Shaping a minibinder against YtrE

The target is YtrE from Blautia sp., the ATP-binding protein of an ABC transporter, and this sequence may represent just one of its domains. Its site centers on largely hydrophobic beta strands, bordered by helices and loops.

Target sequence: MIGGVPISDLSEDELAVFRQKHIGFVFQSYNLLPNMTALENVAMPLMFRGVSQQEREAIACKMLQKVGLEHRMDHYPSQMSGGQQQRAGIARAFITRPAVVFADEPTGNLDSKTTVEVMTMIRSFARRFHQTIILVTHDPETANYADRVIKLIDGAIVSDIQNSRKEETSNETSL

Starting binder, 75 residues: GRRRRLFDIEFIEELARFVASPKRDEEYIERLLSRVRRRSDDSGPIVQVFERLVKILKERDDDDPPLFIAIKLSN

Predicted complex (target, then binder):
């Protein structure tokens, strides 16, 4: 058991992700642990790094505030909307400040308004924390949030288009 | 459409290790790519994308801003 969660309850992919020090993941189906609260889910990657329960929960609390879930910290995934679950997933993916965040169809289960909110948050966090984001998606509007778009057709790369990256005035988000 | 994972965890792990590693010389990169080519059941698409990502990330200077890269799959 790790932090009160039996290791046998975690999928192979979840175990690999949580052990990795350099990767954050945002999943299409959220992949929050259903028997853990939002706070516990967001703190989980820090547990695999040996951070004490008191310290990792304090850090996770601050991250949950930044994703707008300060009033949902003690809620389980079944008590949260899809958009709220994905915000918790984003908090979990970024909490360790990984070198790379992988987002696999992060808005595939979300309506269009919530998609904009989630993609804007991912881009904002990546810029604030200076992290590389690798996004996989079928949705061209979602792909256009990226600086560079590699398009695949029938498993082959057919284009690799670099969007111009504008200089932006930095707006710090309180940590 | 039929959705398949573009990368399994092992390939993502190799890429993240590359991004985080201070060692990015050509010999290291070639050994990394050789491992990826040997392990893939469906090596064409996955290997092509992995090689492109490595090339993009290798060419960055330390002063360059972090990249947001999208892999757009067709319907």
């Amino acid at each position: 058991m790790i932090g009160g969660v039996p290791i046998s309850d975690l999928s192979e992919d979840e175990l690999a992700v949580f052990r990795q020090k350099h990767i954050g993941f945002v999943f299409q189906s959220y992949n929050l642990l259903p028997n853990m609260t939002a706070l516990e889910n967001v703190a989980m990657p820090l547990m695999f790094r040996g951070v004490s329960q008191q310290e990792r929960e304090a850090i996770a609390c601050k991250m949950l505030q930044k994703v707008g879930l300060e009033h949902r910290m003690d809620h389980y995934p079944s008590q949260m909307s899809g958009g709220q679950q994905q915000r918790a997933g984003i908090a979990r993916a970024f909490i360790t400040r990984p070198a790379v965040v992988f987002a696999d169809e992060p808005t595939g289960n979300l309506d269009s308004k919530t998609t904009v909110e989630v993609m804007t948050m991912i881009r904002s966090f990546a810029r604030r924390f200076h992290q590389t984001i690798i996004l996989v998606t079928h949705d061209p509007e979602t792909a256009n949030y990226a600086d560079r778009v590699i398009k695949l057709i029938d498993g082959a790369i057919v284009s690799d288009i670099q969007n111009s990256r504008k200089e932006e005035t930095s707006n710090e988000t309180s940590l | 459409g039929r959705r398949r994972r573009l990368f399994d965890i092992e390939f993502i792990e190799e890429l993240a290790r590359f991004v985080a590693s201070p060692k990015r010389d050509e010999e290291y990169i070639e050994r990394l790519l050789s491992r990826v080519r040997r392990r893939s059941d469906d090596s064409g698409p996955i290997v092509q994308v992995f090689e492109r990502l490595v090339k993009i990330l290798k060419e960055r200077d330390d002063d360059d801003p972090p990249l947001f890269i999208a892999i757009k799959l067709s319907n």

The binder begins with its final strand hydrogen-bonded between two target strands and its first and third helices resting alongside. All structures here are modeled, so read every effect on binding as a prediction. Each trial mutates the binder and is compared with the best design so far.

1. Binder V19, in the first helix, touches target A99 and V100, while strand residue I69 rests on target I150. Does binding survive V19→I and I69→L intact? Yes, it is predicted to hold, and the starting design stays. Both keep those partners, and L69 also reaches target R148. These similar greasy side chains appear to do much the same job.

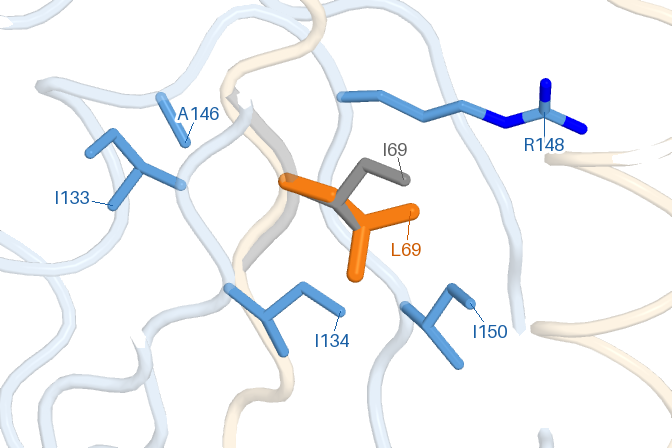
I69→L near target I133, I134, R148 and I150, with the old side chain gray, the new one orange and target residues blue. In every panel, a dashed line is a polar contact in that particular model; the text goes by what most predictions agree on, which may be fewer bonds.

2. Binder F7, in the opening loop, and L15, in the first helix, both lie against target F102. Before we order F7→R with L15→E, do they hurt binding? Yes, predicted binding suffers badly, and the pair is dropped. The binder shifts position: R7 finds no lasting partner, E15 meets target L33, and binder I12 leaves target I23 and F25. Charges probably suit this hydrophobic patch poorly, though neither mutation can be blamed individually.

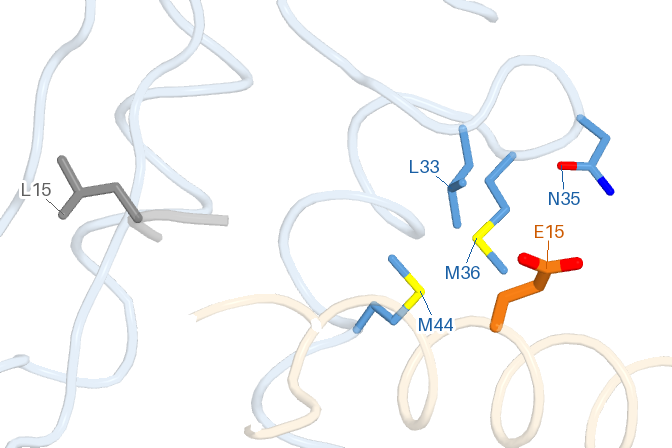
L15→E near target L33, N35, M36 and M44, with the old binder overlaid on the new pose.

3. Binder L67 begins the strand, making a backbone hydrogen bond to target I133. How is binding affected by L67→M? It isn't, really, in the prediction, so leucine stays. Methionine keeps the same bond, which needs no particular side chain.

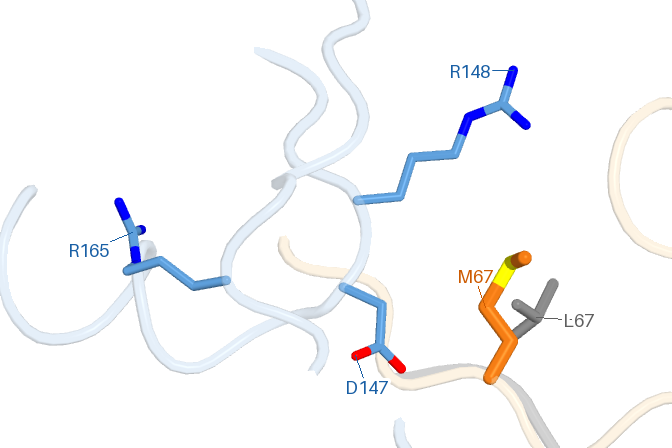
L67→M near target D147, R148 and R165.

4. Binder L67 again offers only its backbone bond to target I133. Gain, loss or no change from the bulkier L67→Y? No predicted change, and the mutation is set aside. The bond persists and the ring finds no steady partner, suggesting that side-chain size matters little here.

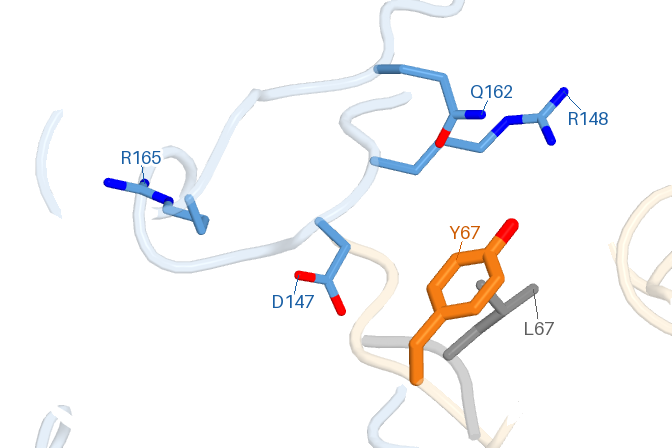
L67→Y near target D147, R148, Q162 and R165.

5. Binder I56, in the third helix, leans on target R148. Does binding survive I56→F intact? No, it is predicted to weaken, so isoleucine stays. Phenylalanine keeps R148 and adds target I150, so the contacts do not explain the loss. The rigid ring may simply fit less comfortably.

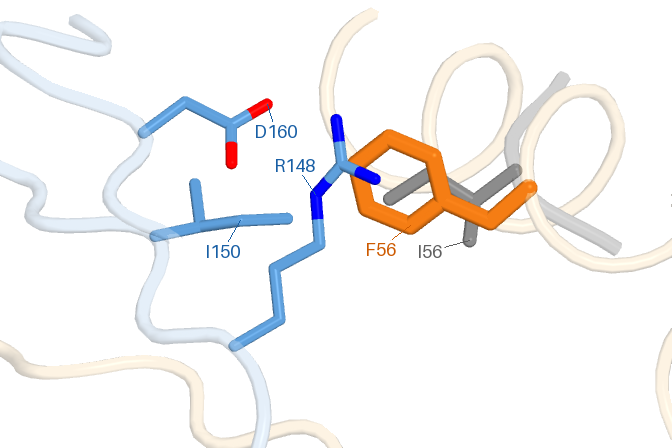
I56→F near target R148, I150 and D160.

6. Binder S74, just past the strand, bonds backbone to backbone with target L152. Before S74→L goes on the order sheet, does it hurt binding? No, it is computed to be essentially neutral and is not kept. Leucine retains the bond and touches target K151 and I153. However, binder K72 loses target H138 and sits near the like charge of K151, perhaps offsetting the added packing.

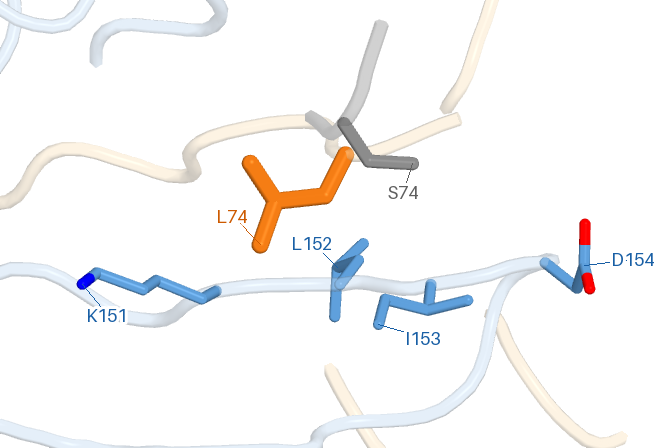
S74→L near target K151, L152, I153 and D154.

7. Binder R17, in the first helix, has no stable partner, while strand residue F68 nestles among target R123, I133, L135, Y145 and A146. How is binding affected by R17→A with F68→M? Positively, the prediction says, and this becomes the best design so far. M68 keeps those neighbors and the backbone bonds, A17 touches target F18, and binder E13 gains a salt bridge to target R19. Flexible methionine may fit the pocket better, or removing arginine may let the helix settle; the trial cannot separate these ideas.

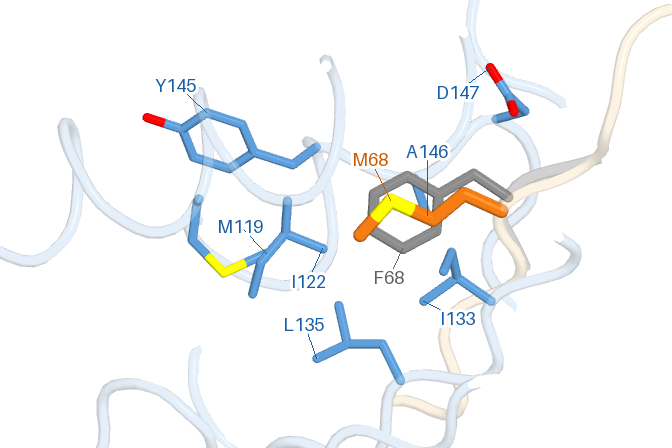
F68→M among target M119, I122, I133, L135, Y145 and A146.

8. In the strand, binder I69 now touches target I134 and I150, and A70 touches target L135, A143 and V149. Gain, loss or no change from I69→K with A70→Q? A large predicted loss, so both are discarded. The backbone bonds remain, but K69 trades its hydrophobic partners for positively charged target R148, and Q70 gives up V149 while hydrogen-bonding to target T142. Long polar side chains probably sit badly in these greasy surroundings.

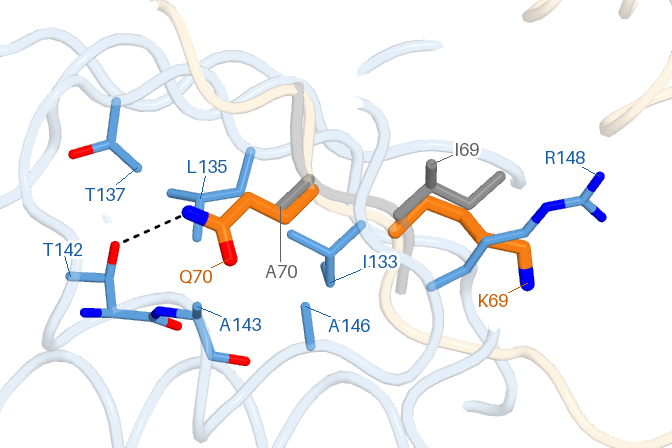
I69→K and A70→Q near target I133, L135, T142, A143 and R148.

9. Binder Q48, in the third helix, only grazes target I157. Does binding survive Q48→E intact? Yes, intact in the model, though glutamate is not adopted. It rests more fully on I157 but forms no salt bridge with the target, so its charge seems to earn little.

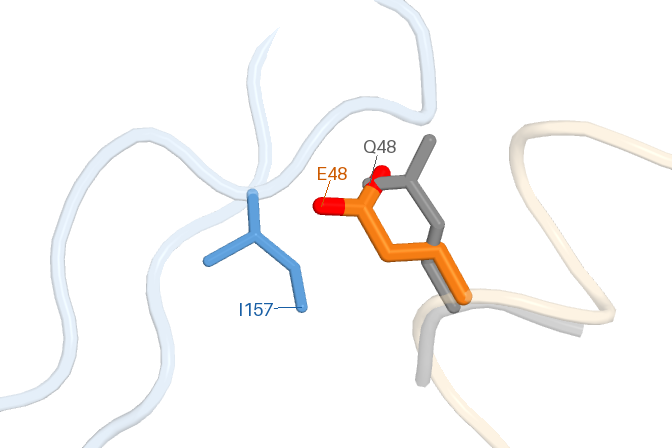
Q48→E beside target I157.

10. Binder A20, in the first helix, brushes target H22 and A99. Before we order A20→S, does it hurt binding? No, the predicted effect is essentially neutral, and alanine stays. Serine makes the same faint contacts, with no hydrogen bond to the target to reward its hydroxyl.

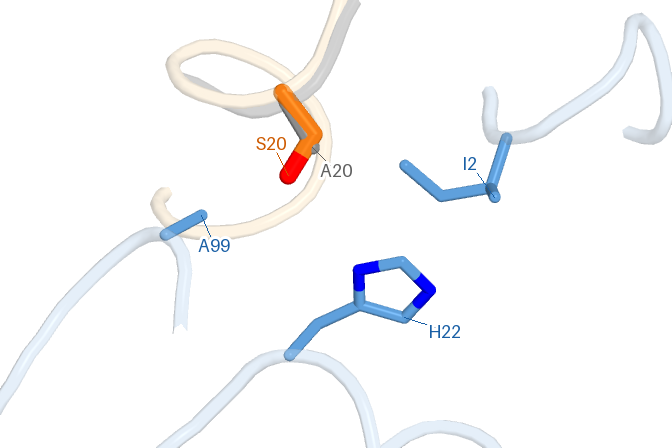
A20→S near target I2, H22 and A99.

11. Binder K72 reaches target H138, D139, P140, A143 and K151, and its strand neighbor L73 touches target V136 and L152. How is binding affected by K72→E with L73→V? Hardly at all, by prediction, and neither is kept. E72 loses H138 and D139, and V73 loses both packing partners. The backbone bonds between strands survive, and they may matter more here than the side chains.

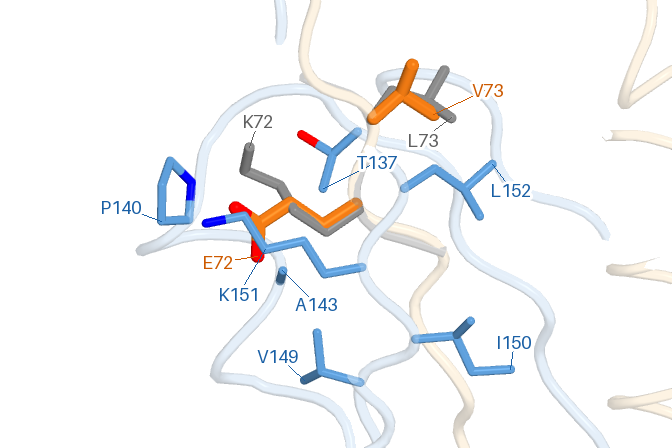
K72→E and L73→V near target T137, P140, A143, K151 and L152.

12. In the opening loop, binder R3 currently has no consistent partner, and F7 touches target F102 and V136. Gain, loss or no change from R3→Y with F7→I? No computed change, so both are left behind. Y3 is equally unengaged, while I7 keeps F102 but loses V136. A hydrophobic side chain seems sufficient at position 7, even without a ring.

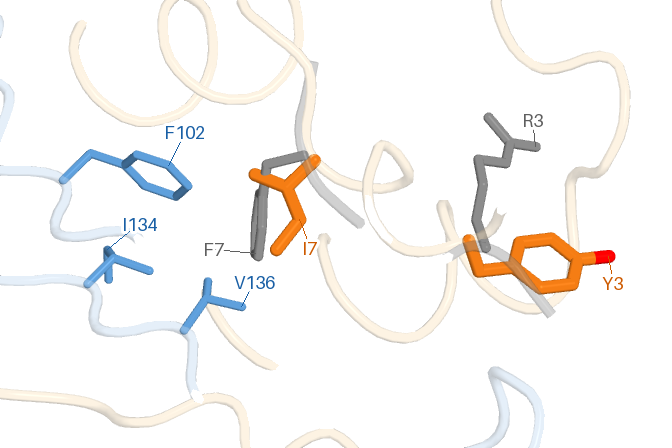
R3→Y and F7→I near target F102, I134 and V136.

13. Binder A70 tucks against target L135, A143 and V149. Does binding survive A70→Q alone? No, it weakens in the prediction, and alanine stays. Glutamine hydrogen-bonds to target T142 but loses A143 and V149, probably because it outgrows the space. The loss is smaller than in trial 8, suggesting that I69→K added damage there.

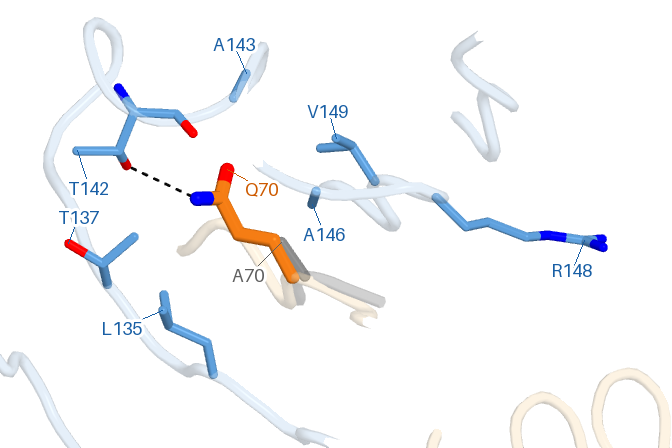
A70→Q among target L135, T137, T142, A143 and V149.

14. Binder K72 hydrogen-bonds to the backbone of target H138, while S74 bonds to target L152 and touches I153. Before K72→Q and S74→P go on the order sheet, do they hurt binding? No, they are predicted to be essentially neutral and are not carried forward. Q72 loses the H138 bond but keeps its strand pairing. Proline, which has no backbone NH, gives up the L152 bonds. This end of the binder appears forgiving.

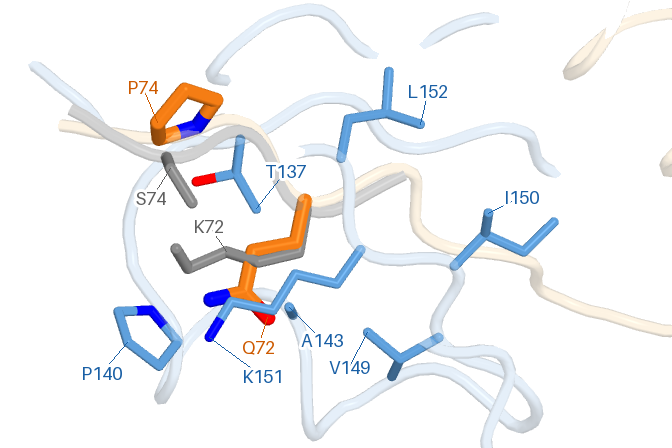
K72→Q and S74→P near target P140, A143, K151 and L152.

15. Binder I12, in the first helix, sits against target I23, F25 and F102. How is binding affected by I12→L? Positively, according to the model, making this the best design so far. Leucine keeps both phenylalanines and releases I23. Binder I9 and E13 now touch target Q20, and E13 hydrogen-bonds to the backbone of target K21. Leucine branches farther from the backbone and favors helices, which may seat this helix better.

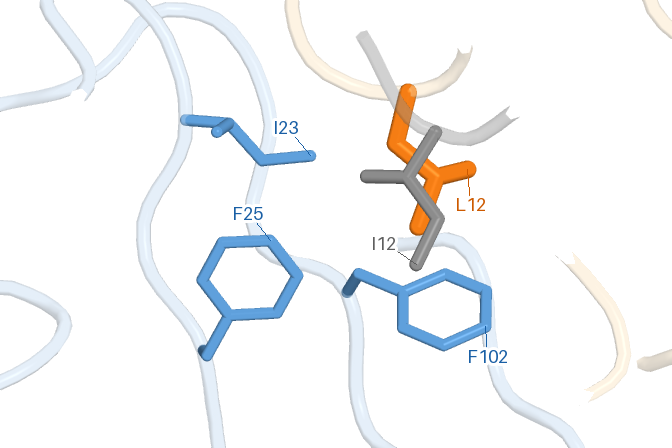
I12→L beside target I23, F25 and F102.

16. Binder R3 now forms a salt bridge with target D104, and P45, in the third helix, rests on target G155. Gain, loss or no change from R3→Y with P45→N? A predicted loss, so the pair is dropped. Both new residues hydrogen-bond to the backbone of G155, and N45 also to that of target D154, but the salt bridge and binder E13's bond to target K21 vanish. Losing that bridge or proline's rigidity could be responsible. R3→Y passed quietly in trial 12, but there it had no bridge to break.

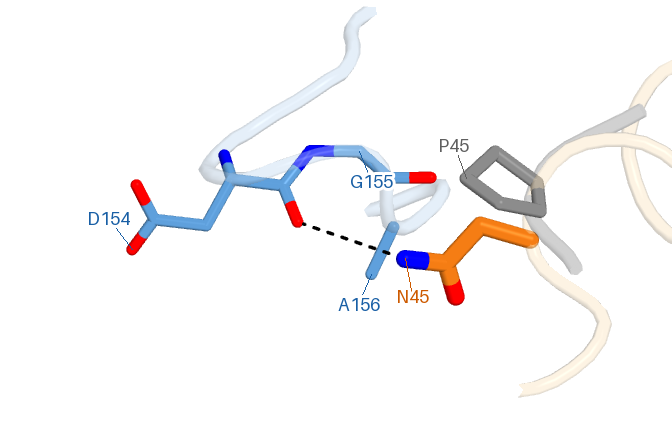
P45→N near target D154, G155 and A156.

The best design overall comes from trial 15 and carries I12→L, R17→A and F68→M. Its predicted binding is far better than the starting design's, and its interface is modeled with confidence.

Final binder: GRRRRLFDIEFLEELAAFVASPKRDEEYIERLLSRVRRRSDDSGPIVQVFERLVKILKERDDDDPPLMIAIKLSN

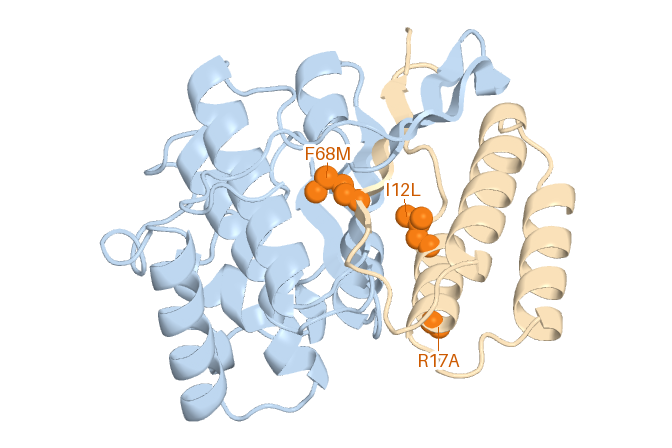
The final complex, with the target pale blue, the binder pale orange and side chains that differ from the start as orange spheres.

So what does YtrE want? The predictions favor a binder strand at positions 67 to 73, paired with target I133 to T137 on one side and D147 to L152 on the other. They favor a hydrophobic side chain at 68, with methionine in the best design, isoleucine or leucine at 69 against target I150, and small alanine at 70. Binder I71, never varied, covers target V136 and L152.

The predictions also favor hydrophobic cover for target F25 and F102: leucine at binder position 12, with phenylalanine or isoleucine at 7. Nearby, binder E13 bonds to the backbone of target K21 through I23, and alanine at 17 arrived in a beneficial pair. Binder positions 20, 48, 67 and 72 to 74 tolerate the substitutions tried. The changes to avoid are charges at 7 and 15 together, glutamine at 70 (especially with lysine at 69), phenylalanine at 56, and tyrosine at 3 combined with asparagine at 45. Extra contacts alone do not ensure better predicted binding.